# Editing a Helical Minibinder Against Bacterial Single-Stranded DNA-Binding Protein

The target, a bacterial single-stranded DNA-binding protein: MAIGNMTWNRGDITNDIYYDLIRKEGKPDLPVVRLILMINGLGEVKPVYGLRIVAYGALAELAYGHLQKSSRIGIEGHIQIRDREEAGSFAFEVVANHIEFIRNINYERGNQVVASLRNRNMVQPAPGKEWVSISQITSASMLGARKPIVVE

The starting binder, 77 residues long: HMSFREQFRKALERLNKAAKKYLELKRKLREARRRGDDDDDEEKERIRREIEELRRQLQQYFIRMLRILFEHQLEQQ

Modelled complex:
């Protein structure tokens, strides 16, 4: 459904992993990460599809810490259109609500990010669990509600 | 009824058509604004409304394309 506009896709990411901070007047800096998810399975379809993924806040920090070239992930998120007025173009982006880590994940580096976020009260474990995964981490849109992102 | 490749091709074709129209309308709106012609106020508003409708259509077409891909990936597991 377009209004709910949720989607789920799996694939391998490229080495185009970009991290930045969004600064807005009167608000704390907001981390953002941008990824390219390769959707392969079509053989005949050209060009090869790279799906632009955006994540915010604690999810962005966790993604940036855990992910590397060719990490395999699943993404649940919603679609937005980002205009590029100077180029006379636009792009689709999926704003991630949830990231599933599947393969080739750097847990050593990622666990350091989990510890850092935990120490800053930016995340909490899923109910009844300890700090074990980020599969229940939600998008930066939940940071606007001032709730910590749950780490699985 | 239709194969995965045919479904995806049709979804992509529909998306590309809407994308071309969207960009054309945005170009027309930029040109009208740059001219500053008062006679164009009603046309500028009409173009703006078309652009908003196309944005909604683009989102729906893109979601459908992604769902076709997702369902295909599930079948390959």
């Amino acid at each position: 459904m377009a209004i709910g506009n949720m989607t789920w896709n799996r694939g391998d990411i490229t080495n185009d992993i970009y991290y930045d901070l969004i600064r807005k007047e009167g608000k704390p800096d907001l981390p953002v990460v941008r990824l390219i998810l390769m959707i392969n399975g079509l053989g005949e379809v050209k060009p090869v599809y790279g799906l632009r993924i955006v994540a915010y806040g604690a999810l962005a920090e966790l993604a940036y810490g855990h992910l590397q070239k060719s990490s395999r992930i699943g993404i649940e998120g919603h679609i937005q259109i980002r205009d590029r007025e100077e180029a006379g173009s636009f792009a689709f982006e999926v704003v991630a609500n949830h990231i599933e880590f599947i393969r080739n994940i750097n847990y050593e580096r990622g666990n350091q990010v989990v510890a850092s976020l935990r120490n800053r009260n930016m995340v909490q474990p899923a109910p009844g669990k300890e700090w074990v995964s980020i599969s229940q981490i939600t998008s930066a849109s939940m940071l606007g509600a001032r709730k910590p992102i749950v780490v699985e | 009824h239709m194969s995965f490749r045919e479904q995806f091709r049709k979804a992509l074709e529909r998306l590309n058509k809407a994308a071309k129209k969207y960009l054309e309308l945005k170009r027309k709106l930029r040109e009208a604004r740059r001219r500053g012609d008062d006679d164009d106020d009603e046309e500028k508003e009409r173009i703006r409304r078309e652009i908003e409708e196309l944005r909604r259509q683009l989102q729906q077409y893109f979601i459908r394309m992604l769902r076709i891909l997702f369902e295909h990936q599930l079948e390959q597991q």

The binder's two helices lie across a site made mostly of strands. There the target offers hydrophobic side chains (Leu51, Ile79, Ile81, Phe90, Phe92), the acidic Asp83 and Glu85, a stretch from Asn5 to Arg10, and a loop carrying Leu42. All structures and outcomes here come from a structural model and are unverified by measurement.

## Round 1: A19K, F62L, L66W

Problem: Binder Ala19 rests on target Phe90, Phe62 on target Leu51, Ile79 and Phe92, and Leu66 on target Thr7 and Leu51, with a backbone hydrogen bond to Asn9. Do A19K, F62L and L66W make the binder less sticky?

Solution: Yes, it is predicted to be far less sticky, with no reliable placement. Added charge, lost aromatic surface or extra bulk could each be responsible.

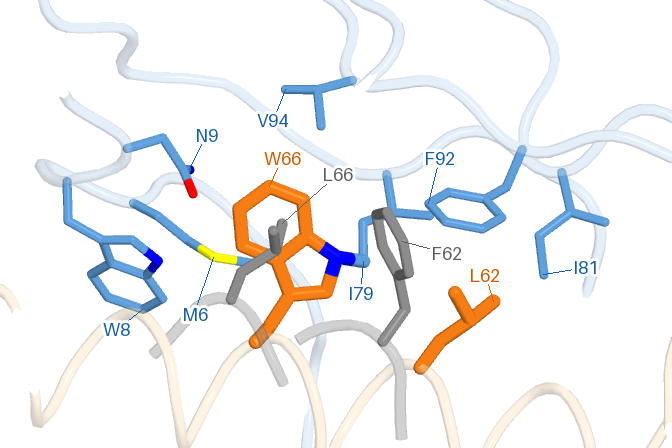
L66W and F62L near target Trp8, Asn9, Ile79 and Phe92, with old side chains gray, new ones orange and target residues blue. Throughout, dashed lines are the polar contacts of just the one model drawn; the discussion ignores those that don't recur across predictions.

## Round 2: R55A

Problem: Binder Arg55 lies against target Ile81, hydrogen-bonds to its backbone and forms a salt bridge with target Asp83. Does R55A bring about stronger binding?

Solution: No, predicted binding weakens sharply, and the pose becomes uncertain. Alanine's methyl group probably cannot take over any of arginine's three jobs.

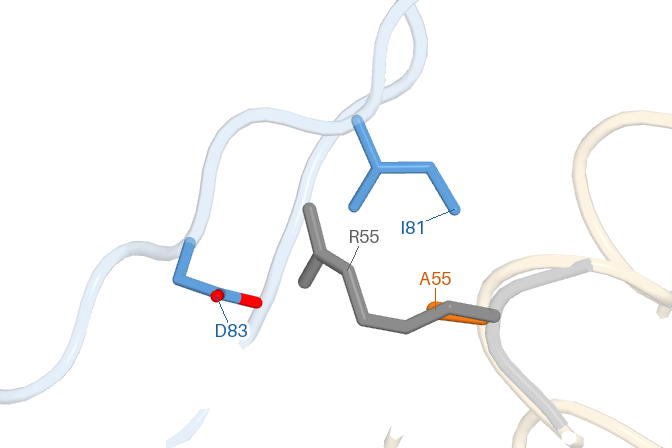
R55A, overlaid on the earlier pose, with target Ile81 and Asp83.

## Round 3: F4V, Q59R, F70M

Problem: Binder Phe4 touches target Leu42, Gln59 touches target Ile81, and Phe70 touches target Trp8. Does the F4V, Q59R, F70M variant bind more tightly?

Solution: No, modelled binding is much weaker, without a trustworthy pose. Losing two rings may hurt, as may a charge beside target Ile81, but the effects cannot be separated.

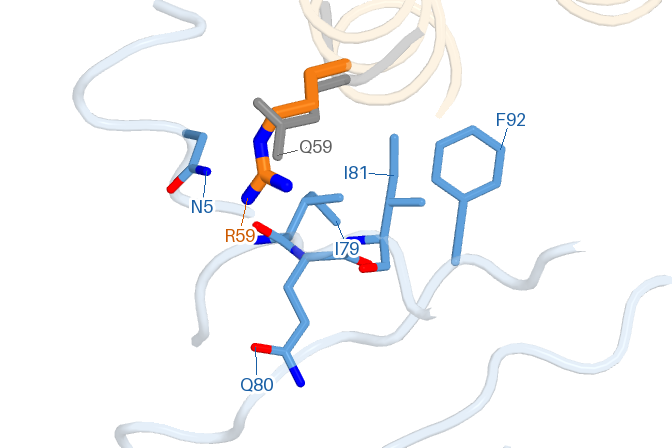
Q59R, overlaid on the earlier pose, near target Ile79, Gln80 and Ile81.

## Round 4: L12E

Problem: Binder Leu12, in the first helix, has no lasting contact with the target. What's the verdict on L12E?

Solution: Favorable, with stronger predicted binding. Glu12 makes no lasting contact either, but binder Phe62 and Met65 now pack against target Tyr49, so the benefit may be indirect. L12E is carried forward.

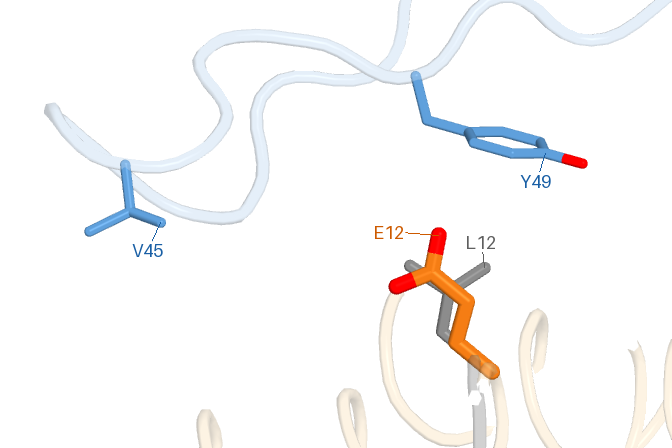
L12E near target Val45 and Tyr49.

## Round 5: I47L

Problem: Binder Ile47, in the second helix, sits clear of the target. Does I47L bind less well than the best design so far?

Solution: No, it is expected to bind about as well. Leucine also stays clear, and a swap of similar side chains there probably matters little. Ile47 stays.

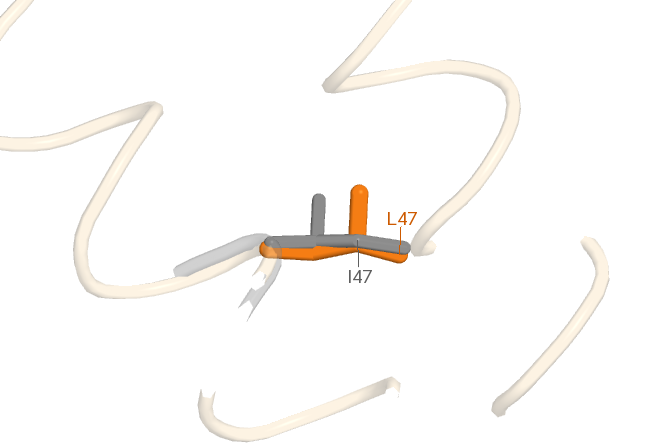
I47L, with no target residue close enough to draw.

## Round 6: R5M, Y22W, Q60M

Problem: Binder Arg5 forms a salt bridge with target Glu44. Tyr22 hydrogen-bonds to target Asp83 and leans on Phe90, while Gln60 has no steady partner. Do R5M, Y22W and Q60M reduce stickiness?

Solution: Yes, predicted stickiness drops steeply. Met5 only grazes the target's Leu42 loop, and Met60 finds no partner. Trp22 touches target Asp83 and Phe90 without the hydrogen bond. Binder Leu66 gains target Ile79, but Arg55 loses its salt bridge. Losing two polar links to Asp83 is a plausible cause, though no edit is isolated.

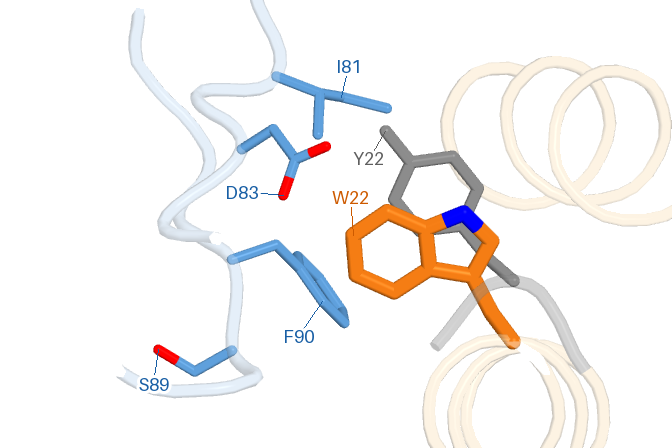
Y22W with target Asp83, Ser89 and Phe90.

## Round 7: L23Y

Problem: Binder Leu23 nestles against target Ser89 and Phe90. Does L23Y strengthen binding?

Solution: No, computed binding is far weaker, and the model cannot place the binder with confidence. Tyrosine's long, rigid ring may not fit where leucine does.

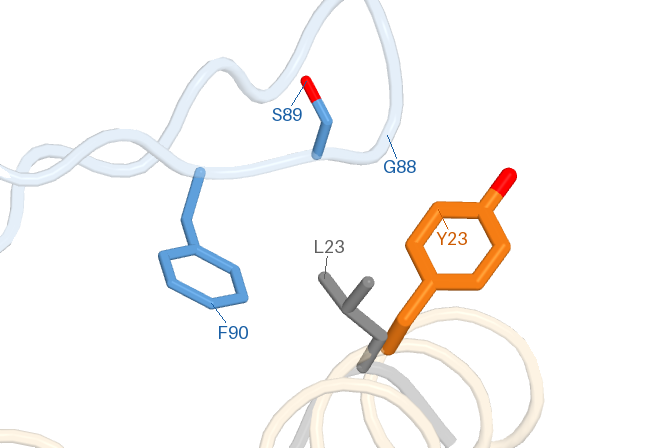
L23Y near target Gly88, Ser89 and Phe90.

## Round 8: L15Y

Problem: Binder Leu15 packs against target Phe92. Does L15Y bind more tightly than the best design so far?

Solution: No, it is predicted to bind much more weakly, with no dependable pose. Tyrosine may crowd this spot or bury its hydroxyl without a partner.

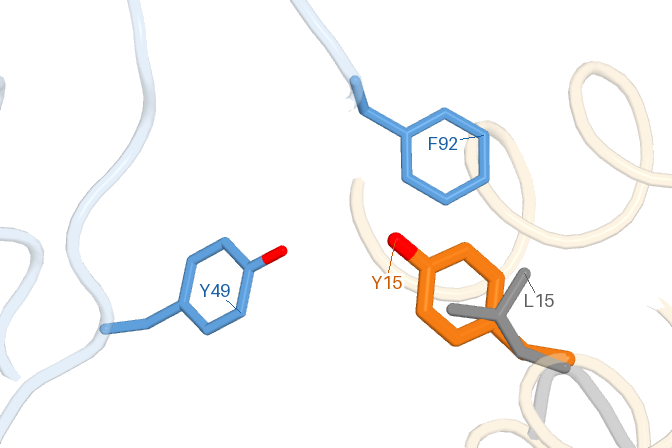
L15Y, overlaid on the earlier pose, with target Tyr49 and Phe92.

## Round 9: Q77F

Problem: Gln77, the binder's last residue, just brushes target Arg10. What's the verdict on Q77F?

Solution: Indifferent, with no real change predicted. Phe77 holds no steady contact, perhaps because the chain end is mobile, although binder Leu66 regains its backbone hydrogen bond to target Asn9. Gln77 stays.

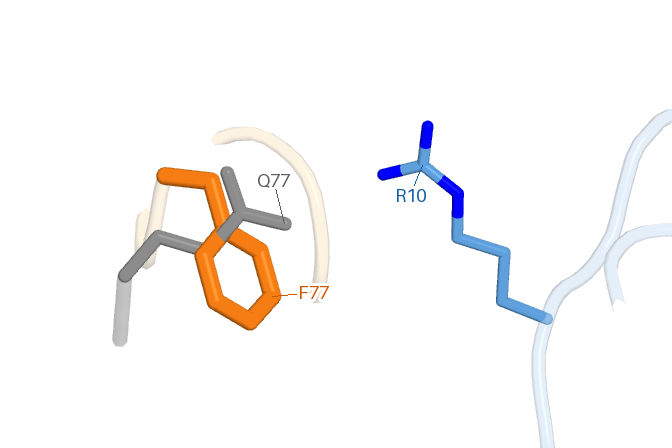
Q77F near target Arg10.

## Round 10: L58P

Problem: Binder Leu58, in the second helix, touches target Ile81, Phe90 and Phe92. Does L58P bind less well?

Solution: Yes, far less well in the model, which finds no convincing pose. Proline lacks leucine's reach and the backbone NH that a helix relies on, so both packing and helix probably suffer.

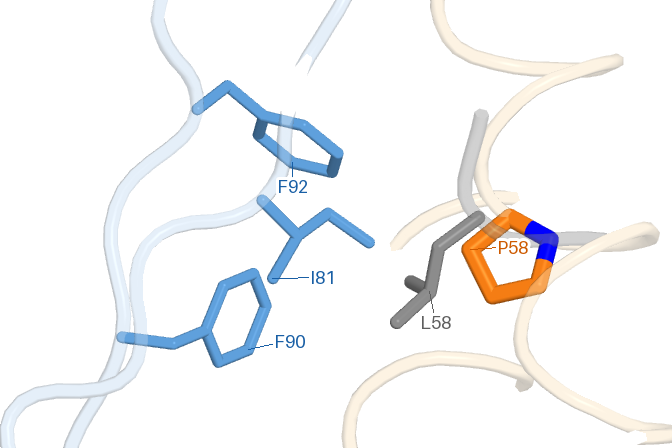
L58P, overlaid on the earlier pose, with target Ile81, Phe90 and Phe92.

## Round 11: H72Y

Problem: Binder His72 sits against Gly41 in the target's loop. Does H72Y make the binder less sticky?

Solution: No, it is predicted to become stickier. Tyr72 packs against target Leu42, and binder Leu69 picks up that contact too. Covering this hydrophobic side chain apparently outweighs two losses: binder Arg5's salt bridge to target Glu44 and Met65's contact with target Tyr49. H72Y joins L12E.

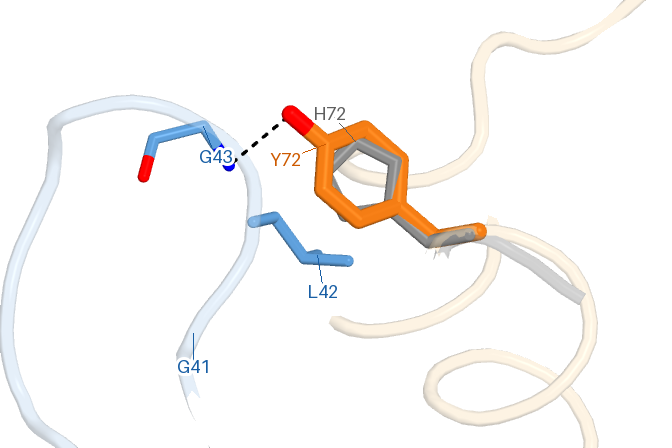
H72Y beside target Gly41, Leu42 and Gly43.

## Round 12: I63Y

Problem: Binder Ile63 contacts target Asn5, Thr7 and Ile79. Does I63Y bring about stronger binding?

Solution: No, predicted binding roughly matches the best design so far. Tyr63 keeps those partners and adds target Ile3 and Met6. There seems to be room for a ring, but wider contact brings no clear gain. Ile63 stays.

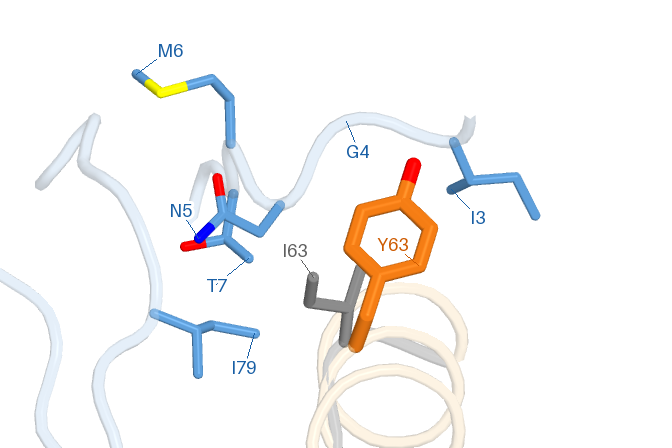
I63Y with target Ile3, Asn5, Met6, Thr7 and Ile79.

## Round 13: K26S, L69Y, Q73L

Problem: Binder Lys26 forms salt bridges with target Asp83 and Glu85, Leu69 touches target Ile39 and Leu42, and Gln73 hydrogen-bonds to target Arg10's backbone. Does the K26S, L69Y, Q73L variant bind more tightly?

Solution: No, expected binding is far weaker, and the placement is unreliable. Serine lacks the charge, tyrosine may crowd the loop, and leucine's side chain cannot hydrogen-bond. Any of these could contribute.

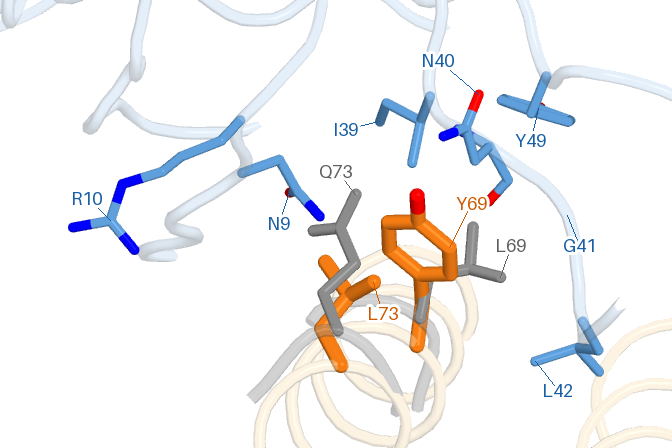
L69Y and Q73L, overlaid on the earlier pose, near target Arg10, Ile39 and Leu42.

## Round 14: I63N

Problem: Binder Ile63 still lies on target Asn5, Thr7 and Ile79. What's the verdict on I63N?

Solution: Unfavorable, with weaker predicted binding. Asn63 only skims target Met6, and the binder shifts. Its Phe8, Ala19 and Lys20 gain target Tyr49, Phe92 and Phe90, respectively, while Tyr22 lets go of target Asp83 and Phe90, and Leu23 leaves target Ser89. Since isoleucine and tyrosine both serve, this position probably needs more nonpolar surface than asparagine offers.

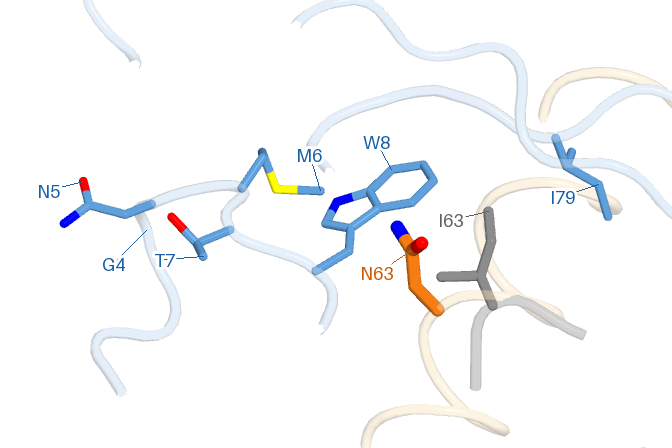
I63N near target Asn5, Met6, Thr7 and Ile79.

## Round 15: F62L

Problem: Binder Phe62 spans target Tyr49, Leu51, Ile79 and Phe92. Does F62L alone bind less well than the best design so far?

Solution: Yes, it is predicted to bind less well. Leu62 reaches only Ile79 and Phe92, suggesting that the patch needs a broad ring. Binder Glu12 gains a hydrogen bond to target Tyr49 and Leu66 packs on target Asn9, while Leu69 loses target Ile39. The drop is milder than in round 1, hinting that A19K or L66W also costs something, though the parent designs differ.

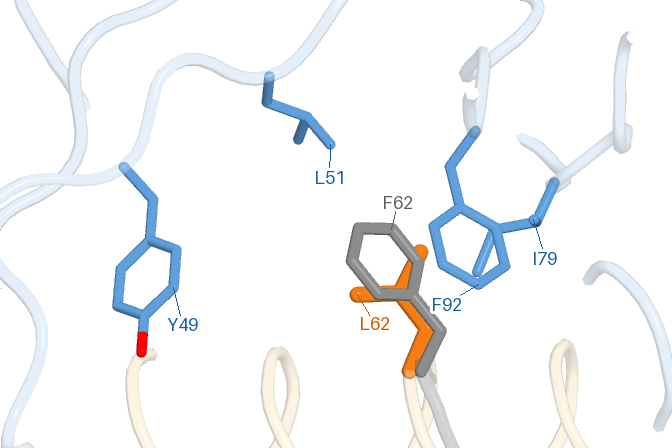
F62L with target Tyr49, Leu51, Ile79 and Phe92.

## Round 16: R5K, Q59I, F70W

Problem: Binder Arg5 now touches target Leu42 and Val45 and hydrogen-bonds to Leu42's backbone. Gln59 rests on target Ile81, and Phe70 on target Trp8. Do R5K, Q59I and F70W make the binder less sticky?

Solution: No, the model makes it stickier. Lys5 keeps only the packing on target Leu42, but Ile59 covers target Ile79 and Ile81, and Trp70 spans target Trp8 and Arg10. Better hydrophobic cover may explain the gain, though no single edit can claim it. All three are kept.

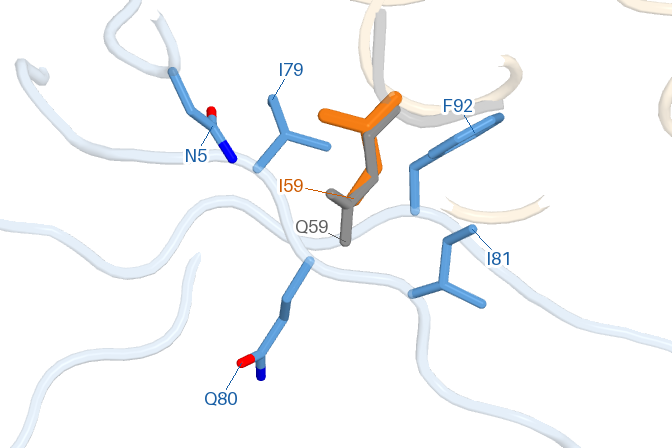
Q59I near target Ile79, Ile81 and Phe92.

## The final design

The best design overall carries R5K, L12E, Q59I, F70W and H72Y. It is predicted to bind far better than the starting binder, with a confidently modelled interface.

Its sequence: HMSFKEQFRKAEERLNKAAKKYLELKRKLREARRRGDDDDDEEKERIRREIEELRRQLIQYFIRMLRILWEYQLEQQ

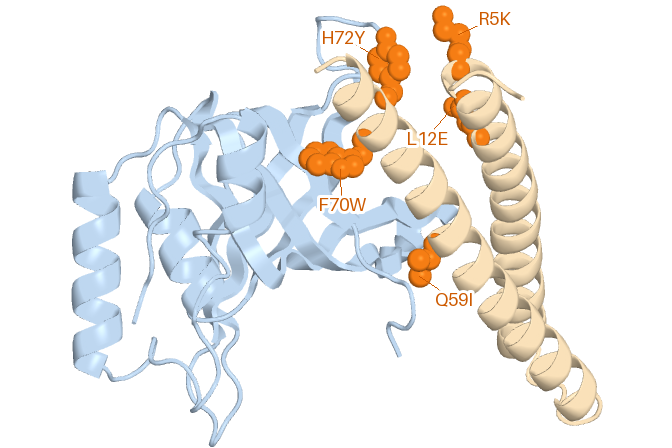
The final complex, with the target pale blue, the binder pale orange and side chains that differ from the start as orange spheres.

## What this target wants

The predictions favor close-fitting hydrophobic side chains over target Leu51, Ile79, Ile81, Phe90 and Phe92. The binder supplies leucines at 15, 23, 58 and 66, a small Ala19, the ring of Phe62, and isoleucine or tyrosine at 63.

Target Asp83 and Glu85 appear to want positive charges and hydrogen-bond donors. Binder Arg55 has the most direct support, joined in the final model by Tyr22, Lys26 and Arg30.

Toward the end of the second helix, the predictions favor Tyr72 against target Leu42, with binder Leu69 alongside. Ile59 and Trp70 also look well suited, though their evidence comes as a package with Lys5. Glutamate is preferred to leucine at binder position 12, despite lacking a steady contact.

The modelled results argue against tyrosine at binder positions 15 and 23, alanine at 55, proline at 58, leucine at 62 and asparagine at 63. The edits at 47 and 77, which barely engage the target if at all, offer no predicted gain.